Antibody variants against an archaeal THIF-type NAD/FAD binding fold protein

The target is a THIF-type NAD/FAD binding fold domain-containing protein from a Euryarchaeota archaeon, possibly a single domain of it. Its site combines helical surface with loops and the C-terminal tail.

Target sequence: MSQLDGYDVVVVAVDRPVARVLVHNNSERWIDLRCGGDGMIALDYQSDSNLVETMTPLDQAPASCQILGSIKAGNVQMGYALAAAHGAQWLVQNLRELSGLPFRPTPARMYSLTFGELEFPEVPELIAGGDE

Starting antibody Fv: VH: DVQLQESGPSLVKPSQTLSLTCSVTGDLIRNYRSSWIRKFPGNRLEYMGFVKVSGYTAYNPSLKSRISITRDTSKNQYYLDLNSVTTEDTATYYCANRRGEYWGQGTLVTVSA VL: DIVLTQSPATLSVTPGNSVSLSCRASQSIYEFLHWYQQKSHESPRLLIKYASTLESGIPSRFSGSGSGTDFTLSINSVETEDFGMYFCQQSFALMRTFGGGTKLEIK

Modelled complex:
Amino acid sequence: MSQLDGYDVVVVAVDRPVARVLVHNNSERWIDLRCGGDGMIALDYQSDSNLVETMTPLDQAPASCQILGSIKAGNVQMGYALAAAHGAQWLVQNLRELSGLPFRPTPARMYSLTFGELEFPEVPELIAGGDE
Amino acid sequence: DVQLQESGPSLVKPSQTLSLTCSVTGDLIRNYRSSWIRKFPGNRLEYMGFVKVSGYTAYNPSLKSRISITRDTSKNQYYLDLNSVTTEDTATYYCANRRGEYWGQGTLVTVSA
Amino acid sequence: DIVLTQSPATLSVTPGNSVSLSCRASQSIYEFLHWYQQKSHESPRLLIKYASTLESGIPSRFSGSGSGTDFTLSINSVETEDFGMYFCQQSFALMRTFGGGTKLEIK
Repeated sequence: MSQLDGYDVVVVAVDRPVARVLVHNNSERWIDLRCGGDGMIALDYQSDSNLVETMTPLDQAPASCQILGSIKAGNVQMGYALAAAHGAQWLVQNLRELSGLPFRPTPARMYSLTFGELEFPEVPELIAGGDE
Repeated sequence: DVQLQESGPSLVKPSQTLSLTCSVTGDLIRNYRSSWIRKFPGNRLEYMGFVKVSGYTAYNPSLKSRISITRDTSKNQYYLDLNSVTTEDTATYYCANRRGEYWGQGTLVTVSA
Repeated sequence: DIVLTQSPATLSVTPGNSVSLSCRASQSIYEFLHWYQQKSHESPRLLIKYASTLESGIPSRFSGSGSGTDFTLSINSVETEDFGMYFCQQSFALMRTFGGGTKLEIK
């Protein structure tokens, strides 16, 4: 079993922006999992920092993964399960990489079970945590 | 035991490029962020930038068009290039690893005609 | 940029006495504040991480407190090896910044 030598591997699945930013800016290897309705968003430590910052506004209100009223209507949405599966795959592959074992990438993505893979928004190239 | 060592010229002429190397032992730089920090005369520290594990860089906006940080994971080295230097760039340059747990000894670089 | 303001700029103390050093942030940085010591002709040394967590190998006379915008480094019973510069540094923003430093000197 290979040693991780003070290495952080962090999975963020909470809906609080400050907790996300803490992990983004202070952990070496992380994934940030989000869900809503039938969809998921996964960002990780290999994502563009400008994209991550743009998608993590600090004033964002916490939100449920279920669409309002969907449970009462019997229309339960599975975005949370999709996010969980993506996160579990990412974790296994990253732990294999750290152990020197063969692994497959688990890329950052936006996905809807209805619409398939979605494109991330475009972001300015020059954002590095400071605005002018 | 993790050790970092800066190397490069101690004297650079104005308008030239300052190039430094950080050599790391006891850690793999591919596994941790790799940073450059400088200390000016008068004891002011400036975080210049770093390269993340992903290979993406973050630079201090005050340096953005002049700075480049790169790495060679096969040599376990990372590098600082600072273009178009002036006497205001005279400082002691440090490399640092991880969350600032390990620092090199520092190298004084003087920018003078 | 997040500005860190350290006070006082210079603090003169007799060994054996206790001191507190202040760091104030221009915006909330929660607990993402770290303290470094730098003695003459040495590299910076991490003392406190995340406002209050003592780095391994640092004497217990050092302690940190605070959150949000106001942070304090305390040294209980200053020893002669404690004289030097003290810097705070924030890691809340992607681009880290340092405070201007406090010089701790013998009275």

All structures and binding effects here are computed estimates that experiments would have to confirm. H: and L: mark the antibody's heavy and light chains, unprefixed residues belong to the target, and numbering is sequential along each chain. Each variant is built on and compared with the incumbent, the best design so far.

1. H:Val53 in CDR-H2 packs against Glu28 and Tyr45, while L:Ala93 in CDR-L3 grazes Asn25. What do H:Val53→Ile and L:Ala93→Tyr do together?

Result: Predicted binding is stronger, and both mutations enter the incumbent. The pose shifts, H:Ile53 also reaches Arg29, and H:Tyr59 gains a backbone hydrogen bond with Ala128. L:Tyr93 still only grazes Asn25. The longer isoleucine may fill its space better, but neither mutation is isolated.

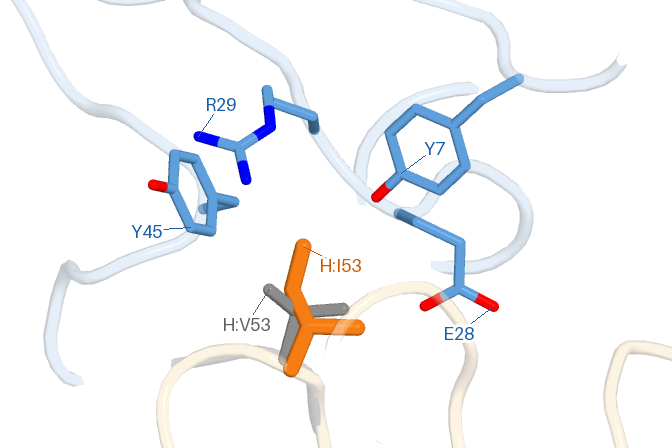
H:Val53→Ile beside Glu28, Arg29 and Tyr45, with the old side chain gray, the new one orange and target residues blue. The close-ups each come from a single predicted structure, whose polar contacts are dashed; the text follows the consensus of the predictions, so the two can differ.

2. H:Leu28 in CDR-H1 brushes Gln3, and H:Ile53 lies against Glu28, Arg29 and Tyr45. How does H:Leu28→Ser with H:Ile53→Pro fare?

Result: It underperforms badly in silico, with no reliable pose. Proline may distort CDR-H2, though losing the leucine could also matter.

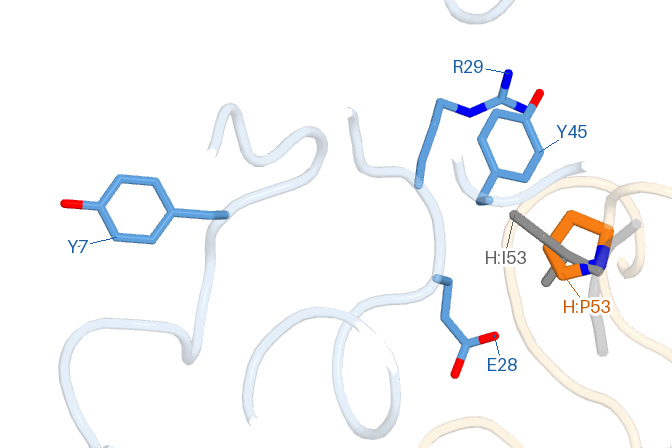
H:Ile53→Pro with Glu28, Arg29 and Tyr45.

3. H:Tyr59 in CDR-H2 rests on Ala128 and Gly129 and shares a backbone hydrogen bond with Ala128. What follows from H:Tyr59→Trp?

Result: Predicted binding is essentially unchanged, so the incumbent stays. Tryptophan keeps these contacts, probably because either ring can lie along the tail and the hydrogen bond needs only backbone atoms.

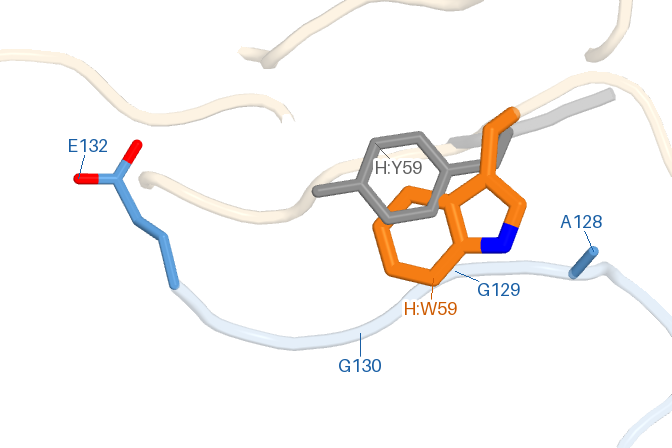
H:Tyr59→Trp with Ala128, Gly129 and Gly130.

4. H:Tyr32 in CDR-H1 contacts Tyr7, and L:Phe32 in CDR-L1 contacts Leu22. What is the effect of H:Tyr32→His plus L:Phe32→Tyr?

Result: The predicted effect is negative. Both contacts survive and L:Tyr32 adds Asn26, but H:Arg33 loses its hydrogen bond to the Ser27 backbone. A smaller ring at Tyr7 or a hydroxyl near nonpolar Leu22 could be responsible.

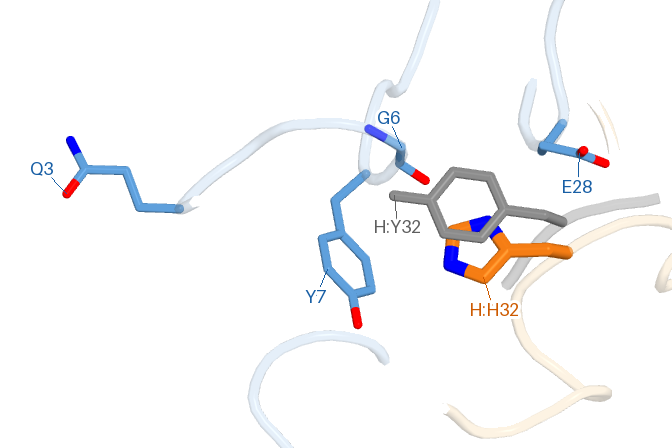
H:Tyr32→His with Gly6, Tyr7 and Glu28.

5. In CDR-H2, H:Ser54 sits against Tyr45 and Gln46, and H:Ala58 lightly touches Ile127 and Ala128. How do H:Ser54→Leu and H:Ala58→Tyr compare with the incumbent?

Result: The pair is expected to hurt greatly, and no dependable complex emerges. Both enlarge small residues, so crowding at either position is plausible.

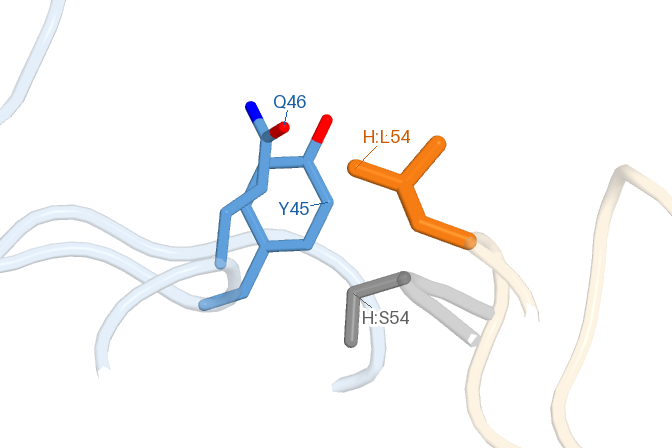
H:Ser54→Leu with Tyr45 and Gln46.

6. L:Phe92 in CDR-L3 packs against Val21 and Leu58, and its backbone hydrogen-bonds to Asn25. What happens when L:Phe92→Asn joins H:Tyr59→Trp, at the Ala128 and Gly129 contact?

Result: Predicted binding is far weaker, and the pose is uncertain. Since the tryptophan alone is neutral, asparagine is the likely cause: a small polar amide poorly replaces a ring on a hydrophobic patch.

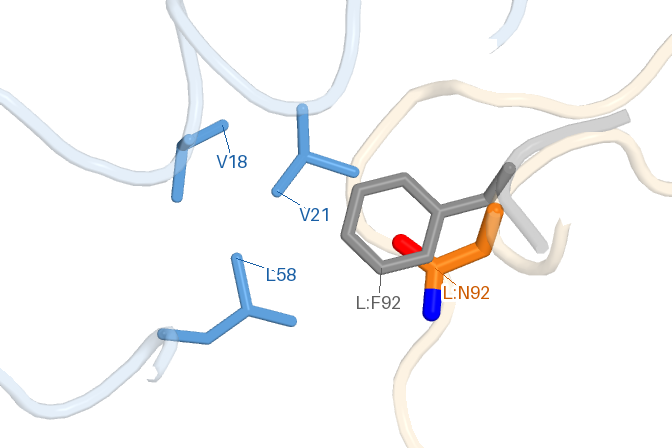
L:Phe92→Asn with Val18, Val21 and Leu58.

7. H:Ile53 touches Glu28, Arg29 and Tyr45, and L:Phe32 touches Leu22. What does the reversion H:Ile53→Val do alongside L:Phe32→Tyr?

Result: This variant underperforms in silico. Tyrosine still meets Leu22, but valine no longer reaches Arg29, and H:Arg33 again loses its bond to Ser27. Either the shorter side chain or the added hydroxyl may be at fault.

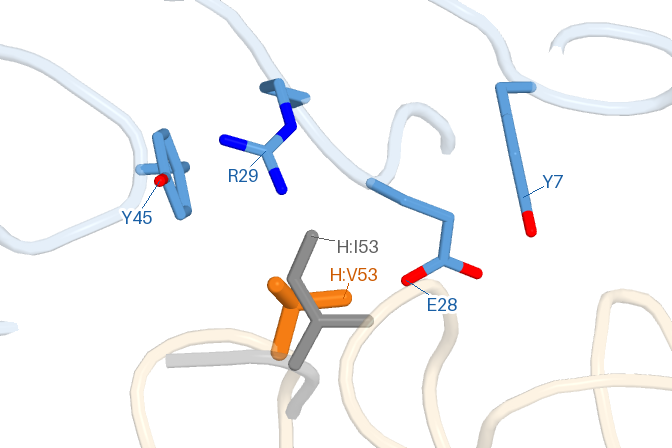
H:Ile53→Val with Glu28, Arg29 and Tyr45.

8. L:Ser91 in CDR-L3 hydrogen-bonds to Asn26 through both backbone and side chain, while H:Ala58 skims Ile127 and Ala128. What comes of H:Ala58→Tyr with L:Ser91→Glu?

Result: The predicted effect is strongly negative, leaving no trustworthy pose. Glutamate may be too long for serine's close fit, but H:Tyr58 also appears in variant 5 and could explain both losses.

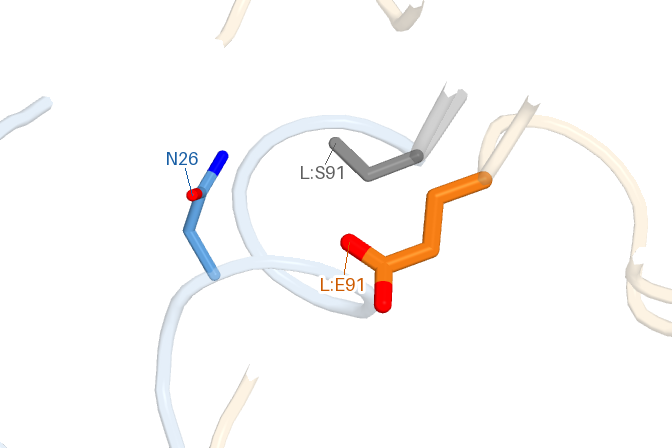
L:Ser91→Glu with Asn26.

9. H:Arg33 in CDR-H1 bonds to the Ser27 backbone and holds Glu28 through packing, a salt bridge and a backbone hydrogen bond. L:Phe32 meets Leu22, and L:Ser91 bonds to Asn26. How do H:Arg33→Tyr, L:Phe32→Tyr and L:Ser91→Lys perform?

Result: Predicted binding is much weaker. H:Tyr33 makes no persistent contact, L:Lys91 keeps only the backbone bond to Asn26, and L:Tyr32 stays on Leu22. Disruption around Asn26 to Glu28 is a plausible cause, though the blame cannot be divided.

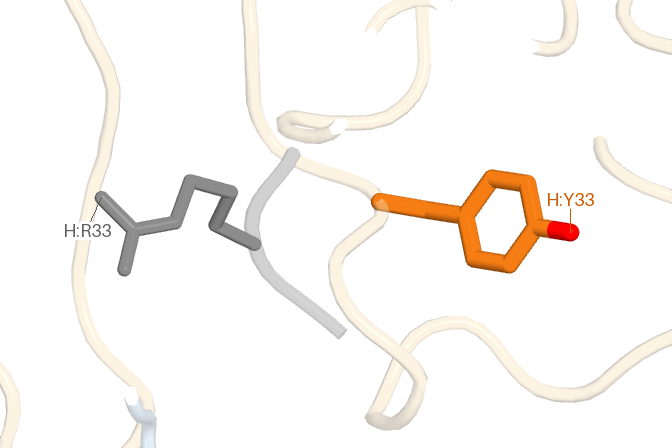
H:Arg33→Tyr, with the old binder laid onto the new pose and no target residue close enough to draw.

10. In CDR-H1, H:Arg30 has no lasting contact and H:Asn31 leans on Tyr7. In CDR-L1, L:Tyr30 covers Val18. What about H:Arg30→Ser, H:Asn31→Tyr and L:Tyr30→Glu?

Result: The combination is expected to hurt substantially. H:Ser30 stays out of contact and H:Tyr31 keeps Tyr7, but L:Glu30 only grazes Val18 and Leu22. The pose shifts, and CDR-H2 loses contacts with Gly130 and Asp131. A charge replacing a ring on a nonpolar surface may contribute.

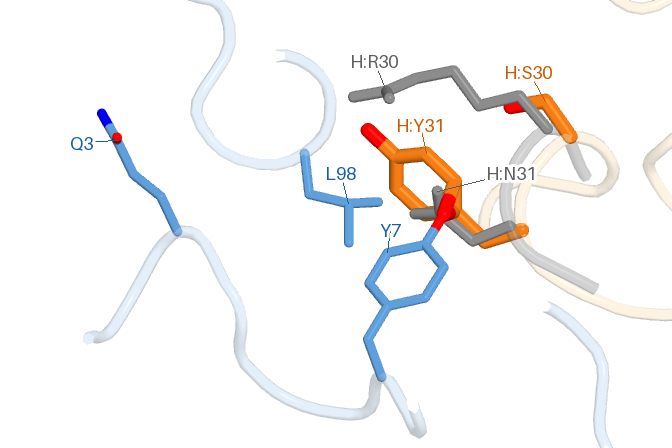
H:Asn31→Tyr and H:Arg30→Ser with Gln3, Tyr7 and Leu98.

11. H:Arg99 in CDR-H3 hydrogen-bonds to the Asn26 backbone, while H:Arg30 has no steady partner. What do H:Arg30→Ser and H:Arg99→Gln change?

Result: The predicted effect is neutral, and neither is retained. Serine remains out of contact and glutamine makes the same hydrogen bond, suggesting that neither charge is needed.

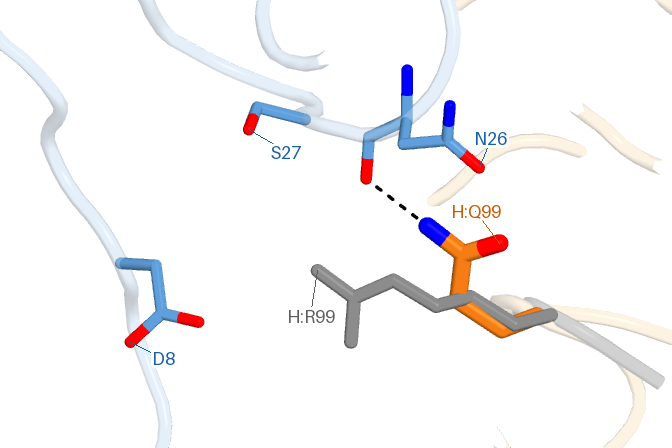
H:Arg99→Gln with Asp8, Asn26 and Ser27.

12. H:Arg33 forms a salt bridge with Glu28 and bonds to the Ser27 backbone. What does the charge reversal H:Arg33→Glu do?

Result: Predicted binding stays about level, and the incumbent stands. Glutamate keeps the packing and backbone bond with Glu28, despite bringing like charges together. H:Arg98 gains a bond to the Asn25 backbone as L:Arg96 loses one. The contacts do not fully explain this tolerance, but the salt bridge appears dispensable.

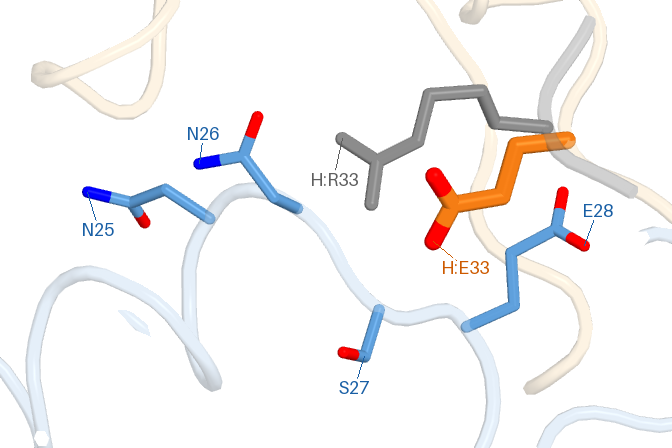
H:Arg33→Glu with Asn26, Ser27 and Glu28.

13. L:Leu94 in CDR-L3 nestles against Asn25 and Ile127. How does L:Leu94→Phe fare?

Result: It is expected to hurt. The ring keeps both contacts and adds Ser49, yet H:Arg33 loses its bond to Ser27. That loss also occurs in neutral variant 3, so an awkward fit of the bulkier ring may matter more.

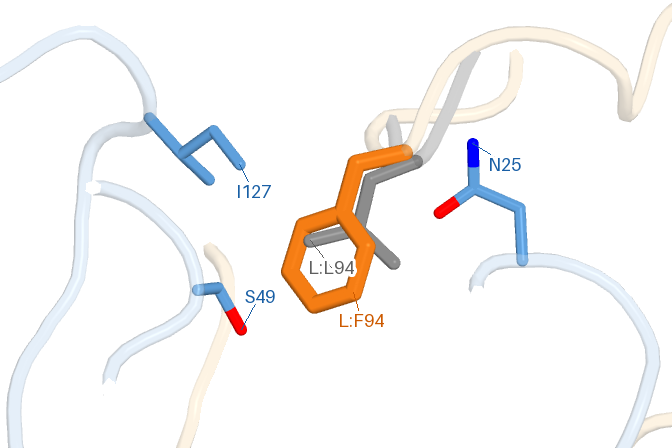
L:Leu94→Phe with Asn25, Ser49 and Ile127.

14. L:Phe32 packs against Leu22. What is the effect of L:Phe32→Ile alone?

Result: It outperforms the incumbent in silico and replaces it. Isoleucine keeps Leu22, while L:Phe92 gains Val18 and H:Tyr56 hydrogen-bonds to Asp131. A compact aliphatic side chain may let the neighboring loops settle closer.

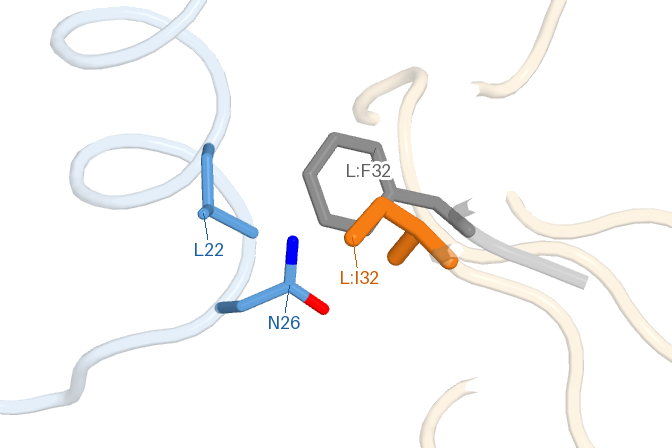
L:Phe32→Ile with Leu22 and Asn26.

15. H:Tyr56 in CDR-H2 contacts Ser47, Asp48, Gly130 and Asp131, hydrogen-bonding to the last. In CDR-H3, H:Arg99 now only brushes Asn26, and H:Gly100 has no stable contact. What do H:Tyr56→Arg, H:Arg99→Gln and H:Gly100→Pro yield?

Result: The predicted effect is positive, and all three are kept. H:Arg56 forms a salt bridge with Asp131, bonds to the Gln46 and Ser47 backbones, and packs against Asp48. Neither CDR-H3 residue holds a steady contact. Arginine suits this acidic patch and plausibly drives the gain, although proline could help by stiffening its loop.

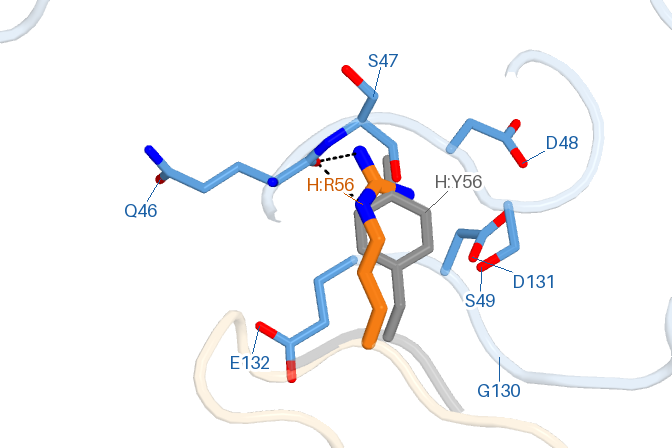
H:Tyr56→Arg with Gln46, Ser47, Asp48 and Asp131.

The best design overall is variant 15, carrying H:Val53→Ile, H:Tyr56→Arg, H:Arg99→Gln, H:Gly100→Pro, L:Phe32→Ile and L:Ala93→Tyr. Its predicted binding is far stronger than the starting antibody's, and its interface is modelled with confidence.

Final sequence: VH: DVQLQESGPSLVKPSQTLSLTCSVTGDLIRNYRSSWIRKFPGNRLEYMGFVKISGRTAYNPSLKSRISITRDTSKNQYYLDLNSVTTEDTATYYCANRQPEYWGQGTLVTVSA VL: DIVLTQSPATLSVTPGNSVSLSCRASQSIYEILHWYQQKSHESPRLLIKYASTLESGIPSRFSGSGSGTDFTLSINSVETEDFGMYFCQQSFYLMRTFGGGTKLEIK

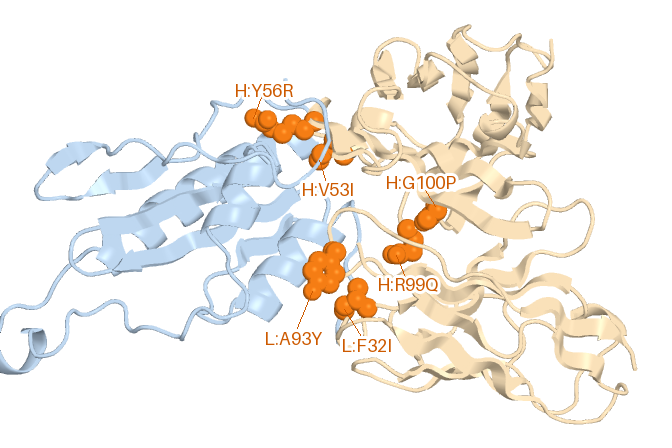
The final complex, with the target pale blue, the binder pale orange and side chains that differ from the start as orange spheres.

What does this target want from a binder? On Val18, Val21, Leu22 and Leu58, the predictions favor hydrophobic cover from L:Tyr30, L:Ile32 and L:Phe92. They favor small, hydrogen-bonding L:Ser91 at Asn26 and leucine over phenylalanine at L:94. In the heavy chain, the favored design places H:Ile53 against Arg29 and Tyr45, positively charged H:Arg56 near Asp48 and Asp131, and backbone bonds from H:Thr57 and H:Tyr59 along the tail. H:33 contacts Glu28 with either arginine or glutamate.

The clearest things to avoid are asparagine at L:92 and phenylalanine at L:94. The predictions also disfavor proline at H:53, bulk at H:54 or H:58, tyrosine at H:33 or L:32, and charge at L:30 or L:91, though these appear only in combination with other mutations.